The target is a phycobilisome protein from Bacillaceae.

Target sequence: MIDIGKKYEEVISRSVKEIFVKYPELDEKFGERGRQKCYEDNVYHFQYLETSAGLGSAKVFTDYALWLNSVLVSRGMSTDHLIDNFRSIITALEAHPEVENGDKFTDHLHQAIYALEESDGTEEVDRPSL

Starting antibody Fv, each chain numbered sequentially: VH: QVQLQQSGPELVRPGASVKISCKASGYTKTVKGANWVKQRPGQGLEWIGWINIPSGDTKYNEKFKGKATLTVDKSSSTAFMQLSSLTSEDSAVYFCATRPDREDEYWGQGTTVTVSS VL: DIVMTQAAFSNPVTLGTSASISCRSSKSVLALDGVNKLYWYLQRPGQSPQLLIYRASERASGVPDRFSGSGSGTDFALRISRVEAEDVGVYYCGQGFKFPRTFGTGTKLELK

The predicted pose of the binder on its target:
Amino acid sequence: MIDIGKKYEEVISRSVKEIFVKYPELDEKFGERGRQKCYEDNVYHFQYLETSAGLGSAKVFTDYALWLNSVLVSRGMSTDHLIDNFRSIITALEAHPEVENGDKFTDHLHQAIYALEESDGTEEVDRPSL
Amino acid sequence: QVQLQQSGPELVRPGASVKISCKASGYTKTVKGANWVKQRPGQGLEWIGWINIPSGDTKYNEKFKGKATLTVDKSSSTAFMQLSSLTSEDSAVYFCATRPDREDEYWGQGTTVTVSS
Amino acid sequence: DIVMTQAAFSNPVTLGTSASISCRSSKSVLALDGVNKLYWYLQRPGQSPQLLIYRASERASGVPDRFSGSGSGTDFALRISRVEAEDVGVYYCGQGFKFPRTFGTGTKLELK
């Protein structure tokens, strides 16, 4: 089994760093545990990106994004935090053209951002299976 | 930067159909959907519906179900709207628009449809 | 459907002074995450609408800082400081909270 965190370590680390530059209050509020949880969330993002790229369809990833956003919002988080996480991954992928399937990941990330921006305030989504 | 180029003006008879195109160019990898909006002369804006470009999935304003049909050609990054059974109430400017990011929204130049007996 | 209400005209303004345009929605457009799904557009004569403000208060890319939005829930305002000739046109509010997306009827900004 491939360790996703290790496979995408540089992209994930770059993305997490940029999130805390943009939202320094998250570091003040949550500290090192928050950084570790952010890193773990990005590992999950890449697990779903790999699955959606392998299937040739963004649907698994976009459903995951909508489901995850509903969970985060129910816990008092902003949809912006998730969108900006995906934007930071896109930027990190642009800096790492050696990443296999980077173009497919970027495409699916854009589809998920679009879905999050256009979602009806009343939609509910189930967690997709990996 | 994204540009949306719409097809030219249409002069059509009542009862006919017309198909309007909206082609994206520039940074098109971020363009994942298109909205369609109607504006009658001297009046405000009405949302017609939306299409997801990768999937072809649509949402319609109930007012326009049966009137408008949204489709997409993925290979050319072109969205289409067909208007059917035209009446004088359909004489308007029709816009396509896309919003690839929360701060970035792009509109086509508009397509004038004139329904004349 | 959520009805967006605007006055048809603002008071005519002098160049360099400020203007304020109001918008009211028939239902709250405040999403669960605290984001108002409220947008402001300018349509200049003969042109397409241009996004000015999203989330009630955030400026779209390239929009000058003399444009600002305020309000929450159902009551919103667009403020234009130091009005310029290029600001003449019709201002629409719109909501993206619930389908169908809906727009106000527009407020025309005129110079004295």

Every structure and effect described here is predicted by a model, and none has been checked by experiment.

## Mutant 1

We begin with heavy p.Pro54Phe / light p.Asp33Ser, and the modelled interaction gets much weaker than in our reference, the starting design. In the reference, heavy Pro54 in CDR-H2 rests against the target's Gln111. Light Asp33 in CDR-L1 touches target Val73 and hydrogen-bonds to Thr79, including its backbone. Phenylalanine needs more room than proline, while serine has less reach than aspartate. Either could matter, but the mutant cannot be placed reliably on the target. We keep the reference.

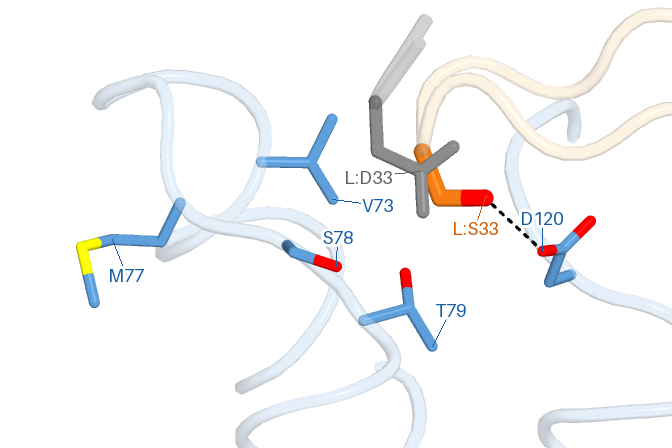
Light p.Asp33Ser near target Val73 and Thr79, with the old side chain gray, the new one orange and target residues blue. In every panel, a dashed line is a polar contact in that particular model; the description keeps to bonds found in a majority of the models.

## Mutant 2

With light p.Asp33Ile / p.Phe97Leu, predicted binding falls sharply, and no trustworthy complex emerges. Isoleucine's side chain cannot make the hydrogen bonds that Asp33 offers to target Thr79. Phe97, in CDR-L3, bonds backbone to backbone with target Gly121, which leucine could in principle do too. That makes position 33 the likelier culprit, though the pair cannot prove it.

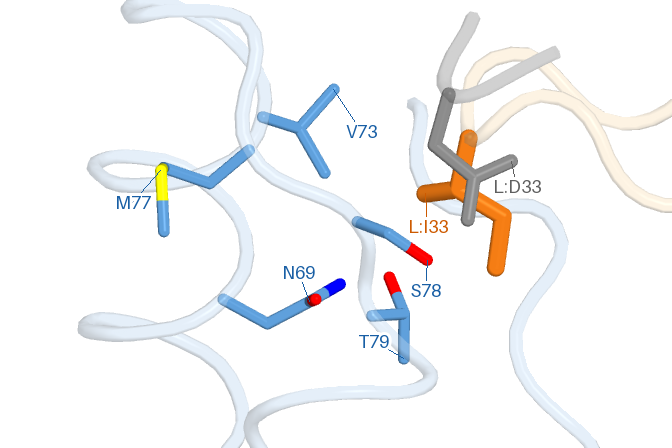
Light p.Asp33Ile beside target Val73, Ser78 and Thr79.

## Mutant 3

Next comes heavy p.Arg102Leu / light p.Arg55Leu, which greatly weakens the modelled interaction. Heavy Arg102 in CDR-H3 forms salt bridges with target Asp80 and Asp84 and contacts Glu117, although it also sits near the target's positive Lys22 and Arg87. Light Arg55 in CDR-L2 pairs with Asp80 as well. The mutant's position is too uncertain to inspect, but leucines would presumably leave this acidic patch without charged partners.

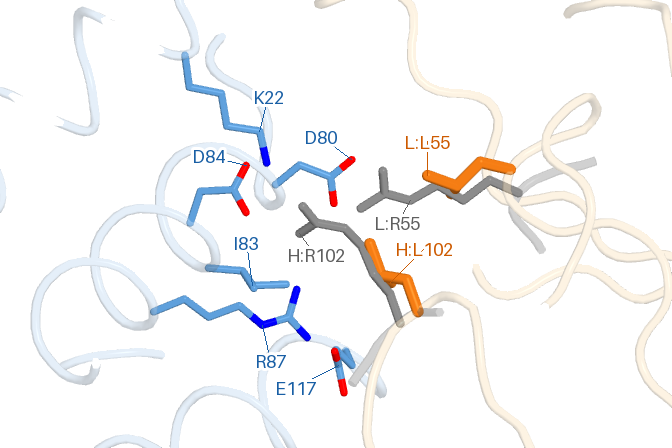
Heavy p.Arg102Leu / light p.Arg55Leu, with target Asp80, Asp84, Arg87 and Glu117.

## Mutant 4

For heavy p.Thr30Arg / p.Pro100Met, the modelled interaction gets weaker. Arginine keeps the contact that Thr30, in CDR-H1, has with target His110. Pro100 in CDR-H3 only grazes target Ile113, and methionine finds no lasting partner.

The binder also shifts. Heavy Arg99 gains a salt bridge to target Glu118, but heavy Trp50 loses its hydrogen bond and packing with target Tyr114. That loss may be the real cost, and we stay with the starting design.

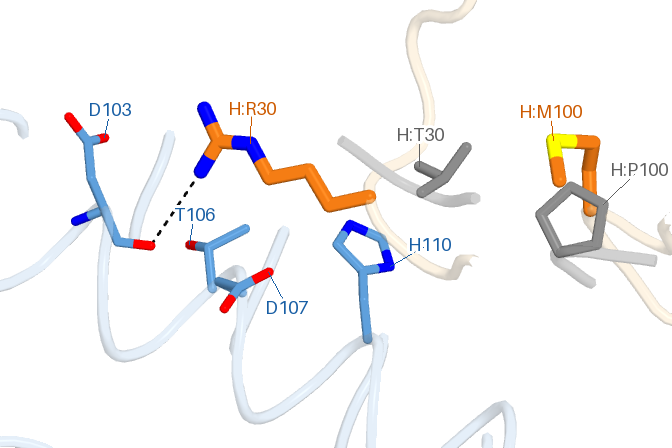
Heavy p.Thr30Arg / p.Pro100Met, with target Asp107 and His110.

## Mutant 5

Now take light p.Leu32Tyr / p.Asp33Glu. The modelled interaction is far weaker, with no dependable binding geometry. In the reference, Leu32 just brushes target Val73, and Asp33 holds Thr79. Glutamate preserves the charge but adds a carbon, which could misplace the hydrogen-bonding group. The tyrosine ring might equally crowd the loop.

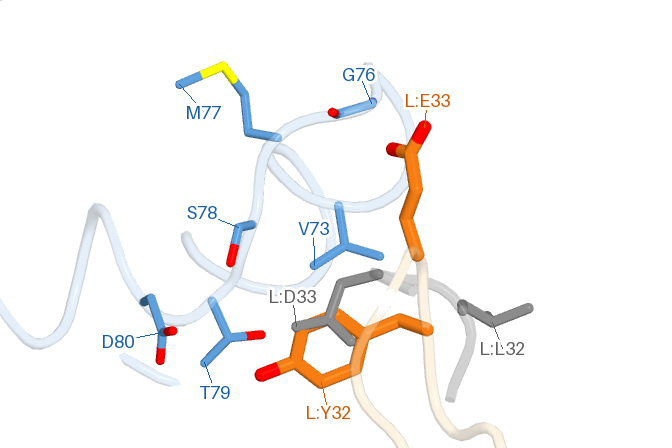
Light p.Leu32Tyr / p.Asp33Glu laid onto the reference pose, near target Val73, Thr79 and Asp80.

## Mutant 6

Heavy p.Thr30Asn / p.Pro100Ser brings a large drop in predicted binding, and the model cannot settle on a placement. The original contacts, with target His110 and marginally Ile113, seem too modest to explain it. Both mutants that replace Pro100 fare worse, so its rigid ring may help shape CDR-H3, but both also change Thr30. The reference stands.

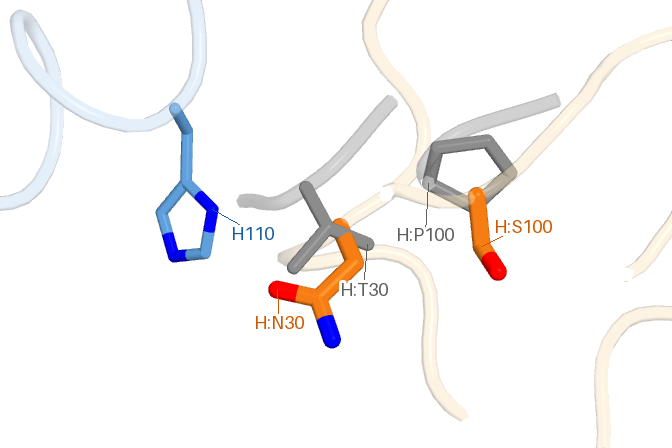
Heavy p.Thr30Asn / p.Pro100Ser, with target His110.

## Mutant 7

With light p.Ala31His / p.Phe97Met, the modelled interaction gets stronger. Ala31 in CDR-L1 has no persistent partner, whereas histidine reaches a target loop. It hydrogen-bonds to Ser119 and to the backbone of Ser119 and Gly121, and lies against Asp120 and Gly121. Met97 keeps the backbone bond to target Gly121 and adds packing against Gly121 and Thr122. A polar ring and a flexible side chain seem well suited to this exposed stretch.

There are costs. Heavy Asp101 now sits near the like-charged target Glu117, heavy Arg102 loses its backbone bond to that residue, and light Asp33 leaves target Val73. Still, both mutations go forward as the new reference.

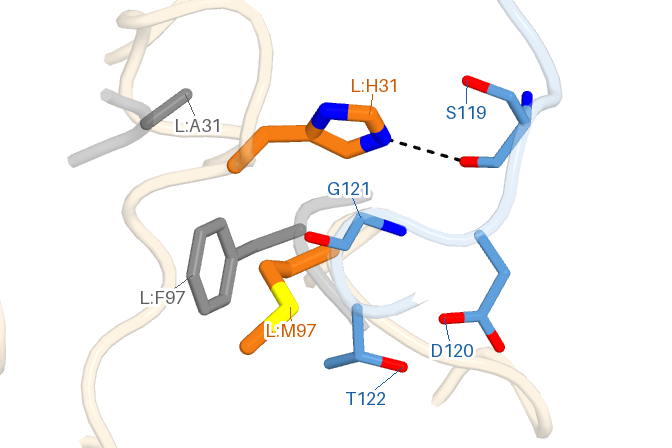
Light p.Ala31His / p.Phe97Met against target Ser119, Asp120, Gly121 and Thr122.

## Mutant 8

On that background, heavy p.Tyr27Met / light p.Leu32Phe makes the modelled interaction much weaker. Heavy Tyr27 in CDR-H1 skims target Glu94, and methionine makes no consistent contact. Light Leu32, here nestled against target Gly121 and Thr122, becomes a phenylalanine that scarcely meets Val73 and Gly121. Heavy Asp101 gains contact with target Arg87, without rescuing the mutant. An aromatic ring at light 32 may fit poorly, as mutant 5 also suggests, or Tyr27 may support its own loop.

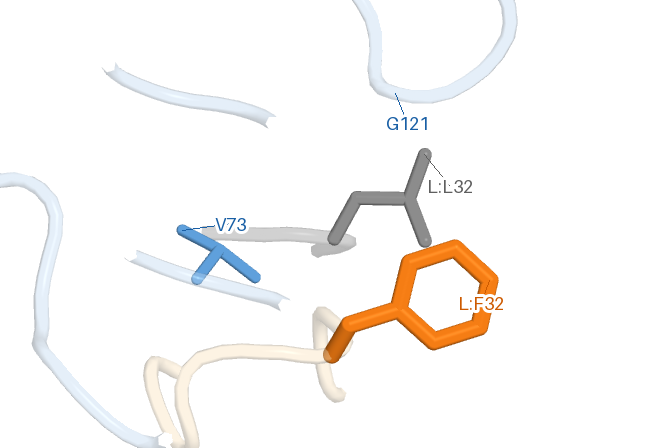
Light p.Leu32Phe near target Val73 and Gly121, with the old binder laid onto the new pose.

## Mutant 9

Light p.Gly34Asp / p.Gly96Phe weakens the modelled interaction. These glycines, in CDR-L1 and CDR-L3, make glancing contact with target Val73 and Ser119 respectively, and neither replacement engages the target. Light Asp33 actually regains Val73, and light Phe99 gains a backbone bond to target Asp120, so the contacts do not explain the result. Perhaps the loops need glycine's small size or backbone freedom.

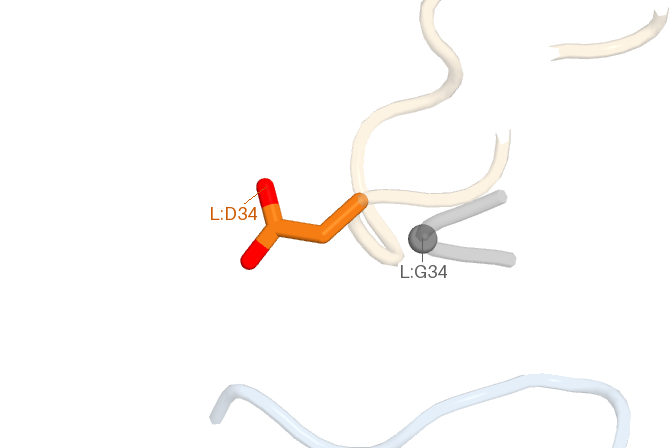
Light p.Gly34Asp, with the old binder laid onto the new pose and no target residue close enough to draw.

## Mutant 10

For heavy p.Ala34Asn / p.Pro54Ala, predicted binding is far weaker, and the complex is left unresolved. Ala34 in CDR-H1 lies at the fringe of target Tyr114, where asparagine may be too large. Pro54 meets target Gln111 and has now been swapped for a larger and a smaller residue, each time in a failing pair. Its ring may hold CDR-H2 in shape. Mutant 7 remains the reference.

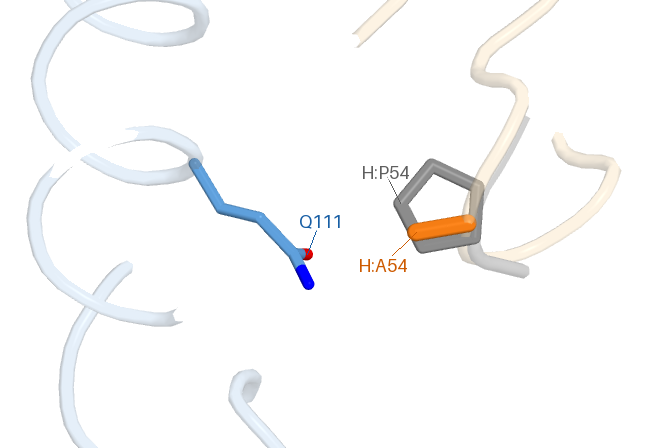
Heavy p.Pro54Ala beside target Gln111.

## Mutant 11

In light p.His31Ala / p.Met97Tyr, the modelled interaction gets weaker. Alanine gives up histidine's hydrogen bonds to the target loop and hardly reaches Gly121. Tyr97 retains the backbone bond to target Gly121 and contact with Thr122, but no longer packs against Gly121. Contacts gained by heavy Asp101, heavy Arg102 and light Asp33 do not compensate. This supports a role for His31, although position 97 changes too, and we keep both His31 and Met97.

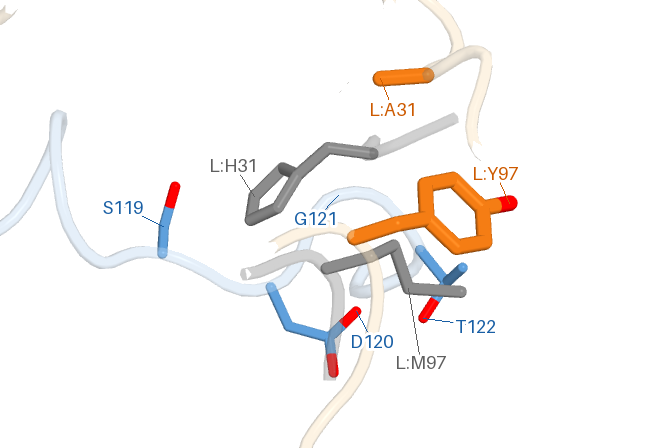
Light p.His31Ala / p.Met97Tyr, with target Ser119, Asp120, Gly121 and Thr122.

## Mutant 12

Heavy p.Lys32Tyr / p.Glu103Leu strengthens the modelled interaction. In CDR-H1, Lys32's salt bridge to target Asp107 disappears, while tyrosine keeps the packing against His110, Gln111 and Tyr114. A broad ring may cover this helical face better. In CDR-H3, Glu103 gives up its salt bridge to target Arg87, and leucine has no regular partner.

Around them, heavy Arg102 takes over from heavy Arg99 in pairing with target Glu117, and light Asp33 returns to Val73. Heavy Thr30 loses target His110, and heavy Asp101 loses its salt bridge to Arg87. Removing a negative charge near an acidic surface might help, but we cannot divide the credit. This becomes the reference.

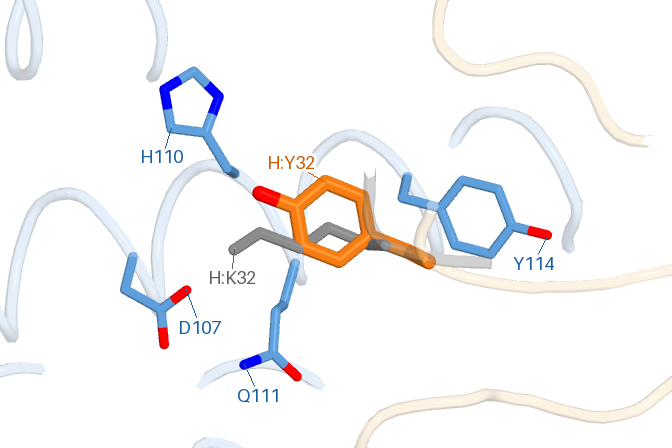
Heavy p.Lys32Tyr, with target Asp107, His110, Gln111 and Tyr114.

## Mutant 13

With heavy p.Lys59Arg / light p.Leu32Lys, the modelled interaction gets stronger. Arginine in CDR-H2 preserves lysine's salt bridge to target Glu123. Light Leu32 rests on target Val73 in this reference, and lysine only brushes it. Elsewhere, heavy Arg99 gains a salt bridge to target Glu118, and light Met97 gains packing against Gly121. The mutated residues' own contacts explain little, though extra positive charge plausibly suits this acidic region. We carry both mutations forward.

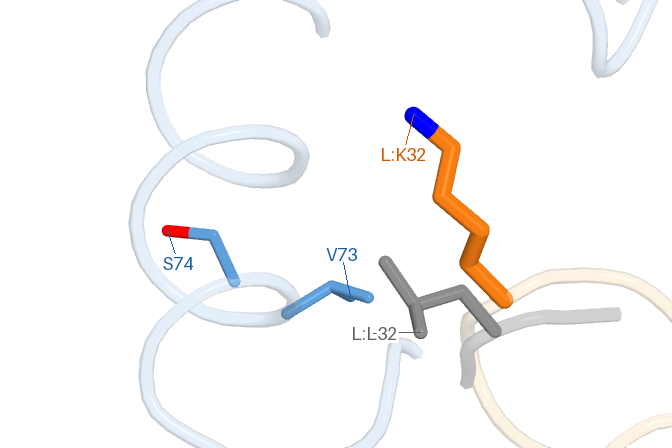
Light p.Leu32Lys near target Val73 and Ser74.

## Mutant 14

Heavy p.Arg59Thr / p.Arg102Tyr leaves the modelled interaction much weaker. Threonine, short and neutral, loses target Glu123. Tyr102 lies against target Arg87 and Glu117 and removes the like-charge clash with Arg87, but it forfeits the salt bridges to Asp80 and Glu117. As in mutant 3, removing arginines that face acidic residues appears costly, and the reference is unchanged.

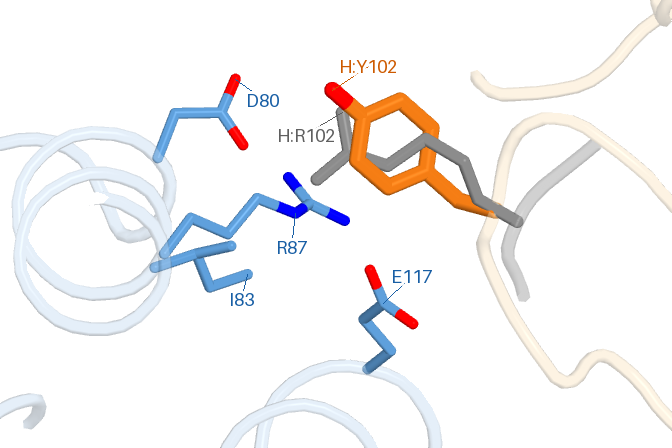
Heavy p.Arg102Tyr, with target Asp80, Ile83, Arg87 and Glu117.

## The resulting design

The best design is mutant 13, carrying heavy p.Lys32Tyr / p.Lys59Arg / p.Glu103Leu and light p.Ala31His / p.Leu32Lys / p.Phe97Met. Its interface is confidently modelled, and its predicted binding is far stronger than at the start.

Final sequence: VH: QVQLQQSGPELVRPGASVKISCKASGYTKTVYGANWVKQRPGQGLEWIGWINIPSGDTRYNEKFKGKATLTVDKSSSTAFMQLSSLTSEDSAVYFCATRPDRLDEYWGQGTTVTVSS VL: DIVMTQAAFSNPVTLGTSASISCRSSKSVLHKDGVNKLYWYLQRPGQSPQLLIYRASERASGVPDRFSGSGSGTDFALRISRVEAEDVGVYYCGQGMKFPRTFGTGTKLELK

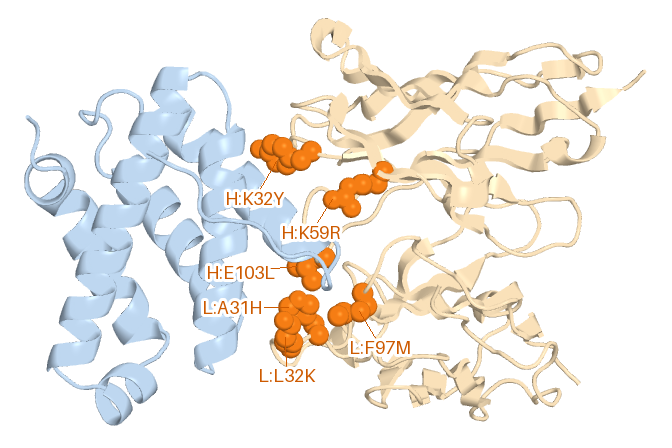
The whole final complex, with the target pale blue, the binder pale orange and side chains that differ from the start as orange spheres.

## What this target wants

The predictions favor positive side chains facing the target's acidic residues: heavy Arg102 at Asp80 and Glu117, light Arg55 at Asp80, heavy Arg99 at Glu118, and heavy Arg59 at Glu123. On the target helix bearing His110, Gln111 and Tyr114, they favor rings, namely heavy Tyr32, Trp50 and Pro54. The salt bridges to target Asp107 and Arg87 appear dispensable.

Along the target loop from Asp120 to Thr122, they favor close packing from light His31, Met97, Lys98 and Phe99, with backbone hydrogen bonds from Met97 and Phe99. His31's earlier hydrogen bonds do not persist in the final model. At target Thr79, they favor the short hydrogen-bond acceptor light Asp33.

They argue against neutralizing the interface arginines, replacing light Asp33, putting an aromatic ring at light 32, or disturbing heavy Pro54 and Pro100 or light Gly34 and Gly96. Because every mutant changes a pair of residues, each single-position preference remains an inference.